# Editing an antibody against bis(5'-nucleosyl)-tetraphosphatase

The target is bis(5'-nucleosyl)-tetraphosphatase [asymmetrical]: MKTVHEYSAGSIIYRINKNEIEFLLVQSMLNRTWGFPKGHLEAGENNVQAAKREVYEEVGLRPNYDFNFKESLTYKITRDRLKTVTLFLSEFIPTQKIKLQKSEIGASKWVNLEEASKCLHYEELNEAQDYIKNEISR

The starting antibody Fv, numbered sequentially along each chain: VH: QVQLQQWGAGLLKPSETLSLTCGVYGESFRNYFLSWVRQPPGKRLEWIGEIDPLGTTNYHPSLKSRVTISLDMSKNQFSLNLTSVTAADTAVYFCARIETDHRYKDHPWGQGTLVTVSS VL: DIQMTQSPSFVSASVGDRVTITCRASQGVKDYLAWYQQKPGKAPKLVIYAIDNLGSGVPSRFSGSGSGTEFTLTISSLQPEDFATYYCQHSLGSVSFGQGTKLEIK

Computed backbone of the complex, before any changes:
């Protein structure tokens, strides 16, 4: 029995709107869950390369990345399949427009932390919120 | 641990509206799909539809014109309304958390409510 | 809609037997496949999720396998409390259940 390990990378994308931190959530076309733009690494990619590519492919954005923030989660998909998801942090650039990859993404929505925590397991969001607040106060 | 408890009227006349409520206890509405499922006597389970914490719904096409699933986050409750019932709607109705995120292994169901539509 | 078909419809078995139930999907469901146990008058209880992961509190005698459109639930040594009706379920795009397999003690 051979274990397969899948890797995905993406980014938590935020904006400051009327002094409130908001996060961009995307809804999967297939499993209907909300989350962040992310996808599988391609051959030869590192996590940074994959995150930038997947964010651009899925939501059409080239946000301002902060790679000092990184959260990774590893979990079982099936008995023989593990998955690691790595999420970076990036700030939305207001002159850009969201362009959804409709084969993968059914919808997107800007939400505050309270709204996001209702639909995500959000240890990453709490840490991202705290990180952003600290960066703003510098 | 999340627990689901459900309530509502169990005896209806044809053309009435079925109305059931499901309360979510233990943890917040972090798990993403809160579903209604029914089981006619002696038959298979039939998914009615779902709602997520952002209010997004998805209904079985055969029921879509008659079904409304609603969410009250302040009360941690979600509800089912099924209009214009007939005898064919007689079933045990369950609320359930059907999870599609493979990180979660607890998929709780409510206790079930027998709904009978008289002739 | 993806149709789920189970076989057999009935199993008659003795305590200690190995029992296998098969579920076929009309098209691929990836890893969004679960198995439920239902006893008379009760709500269904999760046995297996994501093809082969045990649900909370489920004994290790239960196991799942399969891929694509063909999946199995196996009970390695049947116990008296295992006789029930078993349903497979997919959750890709929408949700649907198989017609059930009733497991009776011989």
């Amino acid at each position: 029995m051979k274990t397969v390990h899948e890797y995905s990378a993406g980014s938590i994308i935020y904006r400051i709107n009327k002094n409130e931190i908001e996060f961009l959530l995307v809804q999967s076309m297939l499993n209907r869950t909300w989350g962040f733009p992310k996808g599988h690494l391609e051959a030869g990619e590192n996590n940074v390369q994959a995150a930038k590519r997947e964010v651009y492919e899925e939501v059409g954005l080239r946000p301002n990345y902060d790679f000092n923030f990184k959260e990774s989660l590893t979990y079982k998909i099936t008995r023989d399949r593990l998955k690691t998801v790595t999420l970076f942090l990036s700030e939305f650039i207001p002159t850009q427009k969201i362009k959804l990859q409709k084969s993968e993404i059914g919808a997107s929505k800007w939400v505050n932390l309270e709204e996001a925590s209702k639909c995500l397991h959000y240890e990453e969001l709490n840490e991202a919120q705290d990180y952003i607040k600290n960066e703003i106060s510098r | 641990q999340v627990q689901l408890q459900q309530w509502g009227a169990g005896l209806l006349k044809p053309s009435e509206t079925l109305s059931l409520t499901c309360g979510v206890y233990g943890e917040s509405f972090r798990n993403y799909f809160l579903s209604w499922v029914r089981q006619p006597p002696g038959k298979r389970l039939e998914w009615i539809g779902e709602i997520d914490p952002l209010g997004t719904t998805n209904y079985h096409p055969s029921l879509k014109s008659r079904v409304t699933i609603s969410l009250d986050m302040s009360k941690n409750q979600f509800s089912l309304n099924l209009t214009s019932v007939t005898a064919a709607d007689t079933a045990v109705y369950f609320c359930a958390r059907i999870e599609t995120d493979h990180r979660y292994k607890d998929h709780p169901w409510g206790q079930g409510t027998l709904v009978t539509v008289s002739s | 809609d993806i149709q789920m078909t189970q076989s057999p419809s009935f199993v008659s078995a003795s305590v200690g037997d190995r029992v296998t139930i098969t579920c076929r999907a009309s098209q691929g469901v990836k890893d969004y496949l679960a198995w439920y146990q239902q006893k008379p008058g009760k709500a269904p209880k999760l046995v297996i999720y994501a093809i082969d992961n045990l649900g909370s509190g489920v004994p290790s005698r239960f196991s799942g396998s399969g891929s694509g459109t063909e999946f199995t639930l196996t009970i390695s040594s049947l116990q008296p409390e295992d006789f029930a009706t078993y349903y497979c379920q997919h959750s890709l795009g929408s949700v649907s259940f198989g017609q059930g397999t009733k497991l009776e003690i011989k």

All structures and outcomes here are computed predictions; no binding has been measured.

## CDR-H3 and the light-chain loops

The first mutant, heavy-chain Y104L/light-chain S91A, scores about level with the start, which remains the working design. Leucine at heavy-chain 104 rests against target His121 as tyrosine does. Light-chain 91 loses its backbone hydrogen bond to target Arg32, while heavy-chain Thr100 gains a bond to the backbone of target Asn31, perhaps an even trade.

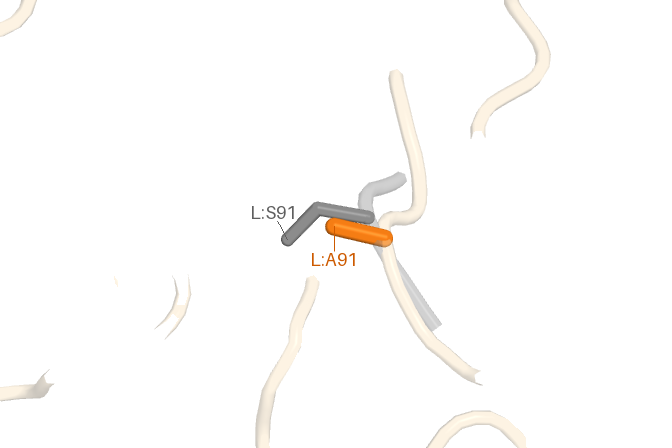
Light-chain S91A, with the old side chain gray and the new one orange; target residues, blue in close-ups, are too distant to appear here. Each close-up shows one of several predicted models, with close polar atoms joined by dashes; some don't hold up in repeat predictions, and the text doesn't count them.

Heavy-chain D101E leaves predicted binding essentially unchanged and is not kept. The aspartate in CDR-H3 has no lasting target contact, whereas the longer glutamate reaches target Thr33 and hydrogen-bonds to it. Bonds also form elsewhere, to the backbones of target Asn31 and Cys119, so added contacts alone do not guarantee progress.

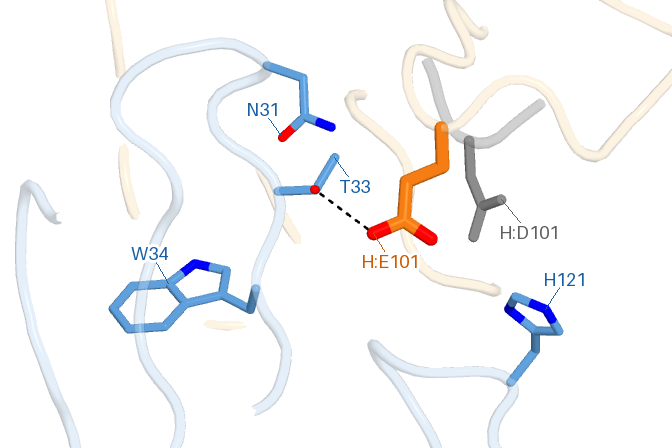
Heavy-chain D101E beside target Asn31, Thr33, Trp34 and His121.

Heavy-chain D101E/light-chain A50W is predicted to strengthen binding and becomes the working design. In CDR-L2, alanine only grazes target Ile77 and Thr78, while tryptophan lays its broad ring against Ile77. The glutamate hardly reaches target Thr33 this time. Since D101E alone is neutral, the tryptophan's hydrophobic contact probably makes the difference, though the edits may cooperate.

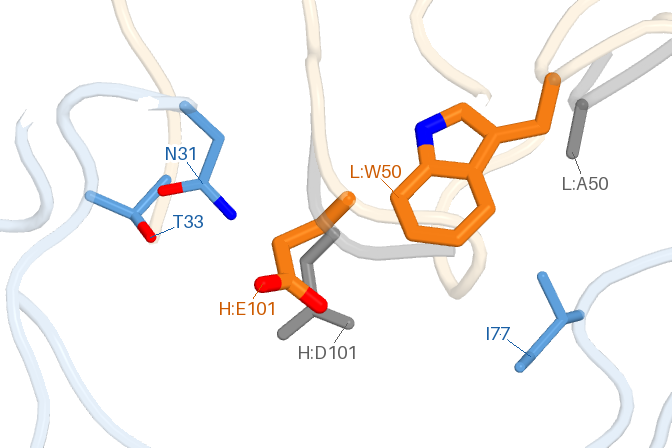
Light-chain A50W and heavy-chain D101E with target Asn31, Thr33 and Ile77.

Light-chain G93R outperforms the working design in silico and is carried forward. This CDR-L3 position keeps its backbone-to-backbone hydrogen bond with target Leu30 and now also presses against that residue. With no salt bridge appearing, arginine's long hydrocarbon stem may matter more than its charge.

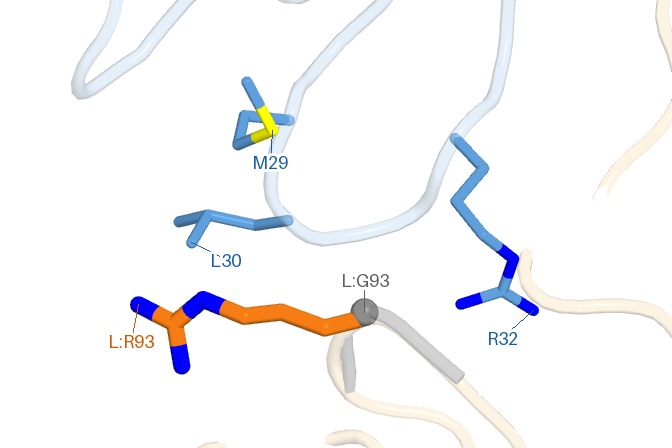
Light-chain G93R near target Met29, Leu30 and Arg32.

## Around target Asn31, Trp34 and His121

Heavy-chain D52N/light-chain S91T scores far below the working design and is dropped. Heavy-chain Asp52, in CDR-H2, hydrogen-bonds to target Trp34, but asparagine merely brushes it and target Gln27. Threonine at light-chain 91 preserves the backbone bond to target Arg32. Losing a charged hydrogen-bond acceptor is a plausible cause, although the branched threonine could contribute too.

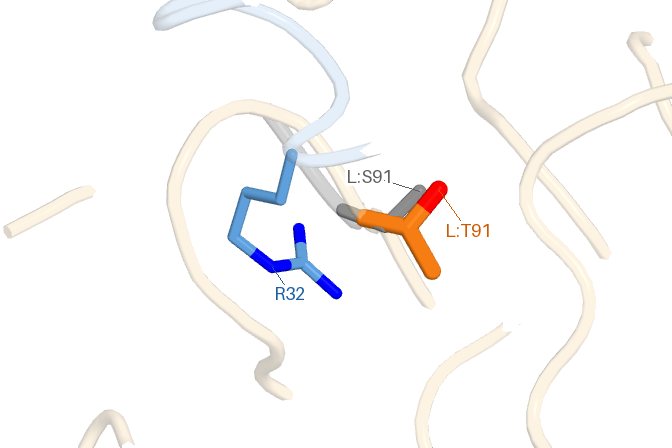
Light-chain S91T next to target Arg32.

The heavy-chain Y32S/R103Y mutant is a better predicted binder, and both edits stay. In CDR-H1, serine gives up only the tyrosine's glancing contact with target Lys118. In CDR-H3, tyrosine takes over from arginine against target His121, where a neutral aromatic ring may suit histidine better than a positive charge. Heavy-chain Glu101 also gains hydrogen bonds to target Asn31 and Thr33. Either edit could be responsible.

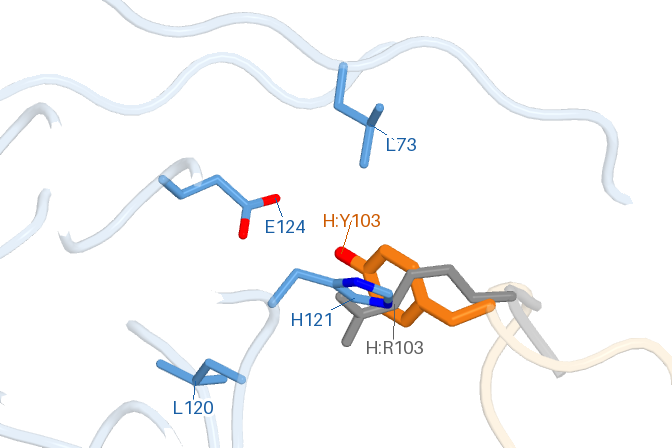
Heavy-chain R103Y among target Leu73, Leu120, His121 and Glu124.

Heavy-chain T56D/light-chain Y32I is predicted to weaken binding sharply, so it is set aside. Heavy-chain 56 only skims target Trp34 before and after, and light-chain 32 still meets target Asn31. These local contacts explain little. Farther away, light-chain Asp31, Trp50 and Ile51 lose contact with target Ile77, Tyr75 and Thr78, respectively, suggesting that the light chain sits less snugly on that strand.

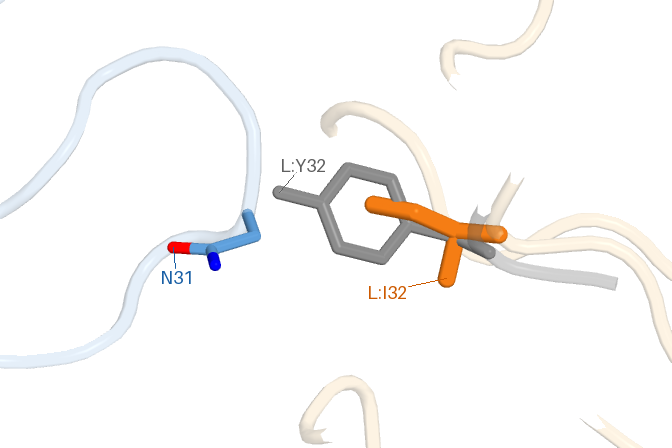
Light-chain Y32I beside target Asn31.

## CDR-H1, CDR-H2 and light-chain 50

Heavy-chain R30G/light-chain W50A underperforms in silico, and the working design stands. Heavy-chain Arg30 leans on target Lys118 and bonds to the backbone of target Ser117; glycine offers only a backbone bond to Lys118. Returning light-chain 50 to alanine removes the ring covering target Tyr75 and Ile77. Both edits strip away contact surface, and they may share the cost.

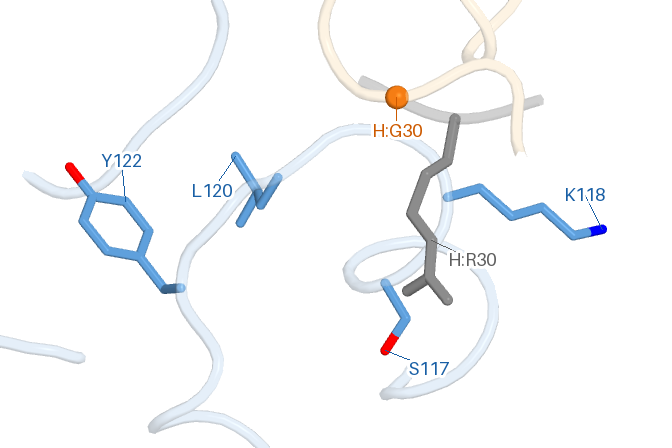
Heavy-chain R30G with target Ser117, Lys118, Leu120 and Tyr122.

With heavy-chain F33Y/light-chain W50Y, the antibody is a poorer predicted binder, and neither edit is retained. Tyrosine at heavy-chain 33 keeps phenylalanine's contacts with target Arg32 and Thr33 and adds a hydrogen bond to the backbone of target Trp34. At light-chain 50, the smaller ring holds target Ile77 but loses Tyr75. That loss may outweigh the new bond.

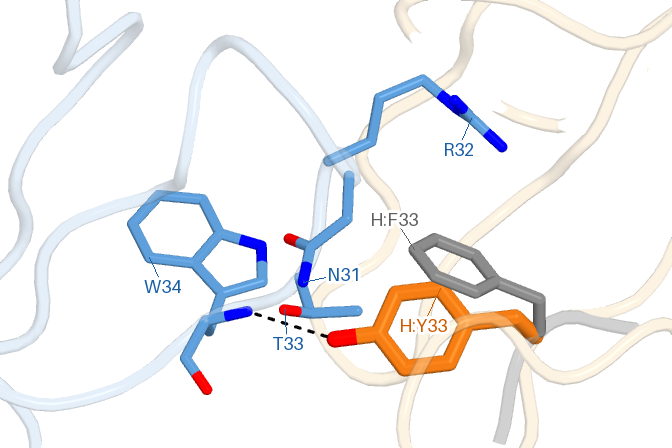
Heavy-chain F33Y alongside target Asn31, Arg32, Thr33 and Trp34.

Heavy-chain F33L/N58W scores above the working design and replaces it. Leucine stays against target Thr33 but lets go of Arg32. In CDR-H2, where asparagine scarcely reaches target Arg32, tryptophan spreads across it and target Gln27 and Met29. A large flat ring suits these long side chains, and the smaller leucine may make room for it, but the two effects cannot be separated.

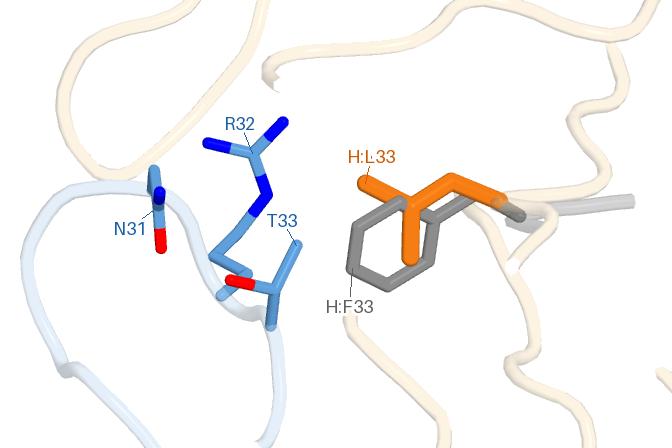
Heavy-chain F33L near target Asn31, Arg32 and Thr33.

## Target Arg32 and the stretch from Tyr75 to Arg81

Heavy-chain H102M/light-chain S91N is predicted to weaken binding and is discarded. Heavy-chain His102 sits against target Tyr75, whereas flexible methionine makes only faint contact with it and target Lys76. The asparagine adds a hydrogen bond to target Arg32, but heavy-chain Leu33 slips off target Thr33. The extra bond apparently fails to repay the lost packing.

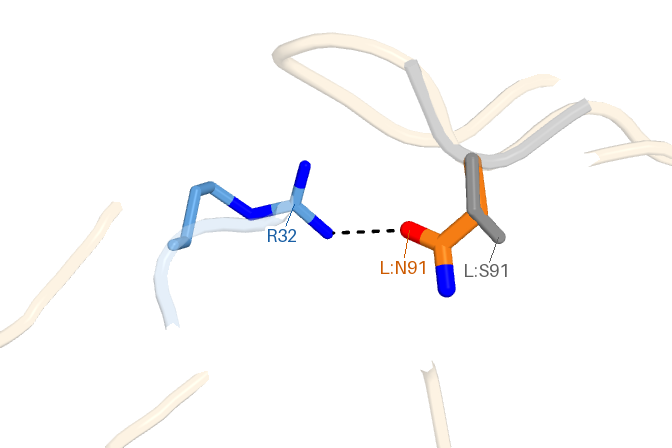
Light-chain S91N beside target Arg32.

The heavy-chain H102P/light-chain I51V mutant scores below the working design, which is unchanged. Proline contacts both target Tyr75 and Ile77, but the shorter valine loses isoleucine's hold on target Thr78. Light-chain Asp31 and Trp50 also part from target Ile77 and Tyr75, respectively. Either the shortened side chain or proline's backbone constraint could be unsettling the fit.

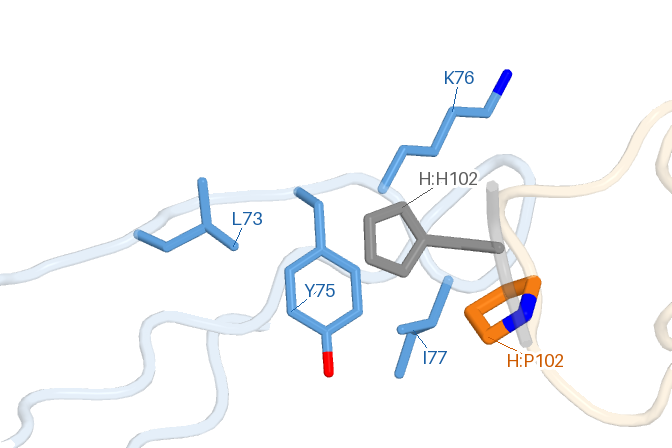
Heavy-chain H102P with target Leu73, Tyr75, Lys76 and Ile77.

Light-chain D31Y/D52V gives a much poorer predicted binder and is not adopted. Light-chain Asp31 forms a salt bridge with target Arg81, which tyrosine replaces with a hydrogen bond and packing. Valine at light-chain 52 keeps contact with target Thr78 and bonds through its backbone to target Arg79, but no longer nestles against that arginine. Removing both negative charges probably suits this positive patch poorly.

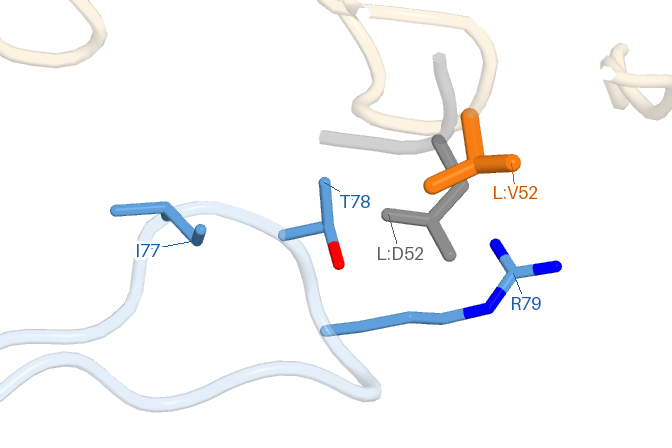
Light-chain D52V near target Ile77, Thr78 and Arg79.

Light-chain I51Y/S91A underperforms in silico by a wide margin and is left behind. The tyrosine abandons target Thr78 and only just reaches target Arg81, while alanine retains the backbone bond to target Arg32. Contacts elsewhere with target Thr33, Tyr75 and Ile77 also disappear. S91A was tolerated in an earlier, different pairing, which tentatively points to the bulky tyrosine as the problem.

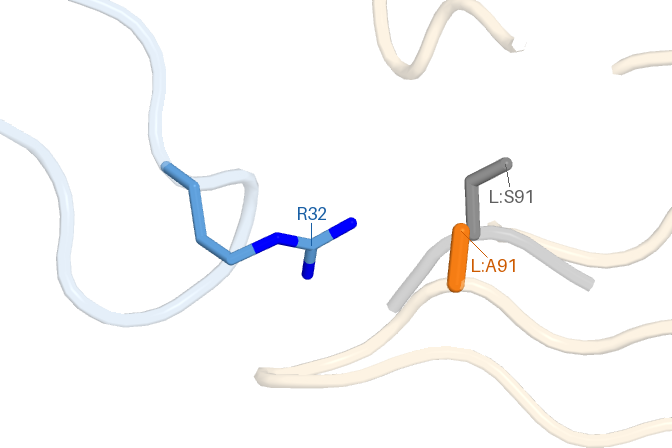
Light-chain S91A with target Arg32.

## The whole interface

The best design carries heavy-chain Y32S/F33L/N58W/D101E/R103Y and light-chain A50W/G93R. It is a far better predicted binder than the start, and its interface is modelled with confidence.

Its sequence: VH: QVQLQQWGAGLLKPSETLSLTCGVYGESFRNSLLSWVRQPPGKRLEWIGEIDPLGTTWYHPSLKSRVTISLDMSKNQFSLNLTSVTAADTAVYFCARIETEHYYKDHPWGQGTLVTVSS VL: DIQMTQSPSFVSASVGDRVTITCRASQGVKDYLAWYQQKPGKAPKLVIYWIDNLGSGVPSRFSGSGSGTEFTLTISSLQPEDFATYYCQHSLRSVSFGQGTKLEIK

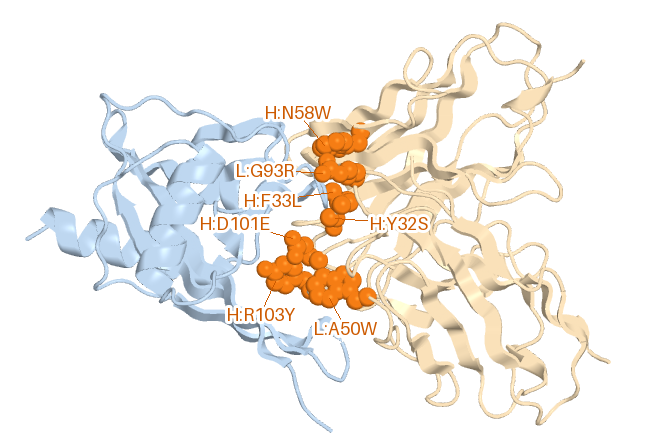
The final complex, with the target pale blue, the binder pale orange and side chains that differ from the start as orange spheres.

The predictions favor broad rings in two places: tryptophan at light-chain 50 over target Tyr75 and Ile77, and tryptophan at heavy-chain 58, paired with leucine at 33, over target Gln27, Met29 and Arg32. They also favor arginine's long side chain at light-chain 93 against target Leu30. In CDR-H3, the preferred combination has Glu101 bonding to target Asn31 and Thr33, His102 against target Tyr75, and Tyr103 against target His121.

Acidic residues supply the modelled polar anchors: heavy-chain Glu50 with target Arg32, heavy-chain Asp52 with target Trp34, and light-chain Asp31 and Asp52 beside target Arg81 and Arg79.

The warnings come from paired edits, so they are less certain for any single position. The predictions disfavor neutralizing those aspartates, shrinking light-chain Trp50, or replacing light-chain Tyr32, light-chain Ile51 or heavy-chain His102. Overall, they favor preserving close packing from target Tyr75 to Thr78 over gaining an extra hydrogen bond elsewhere.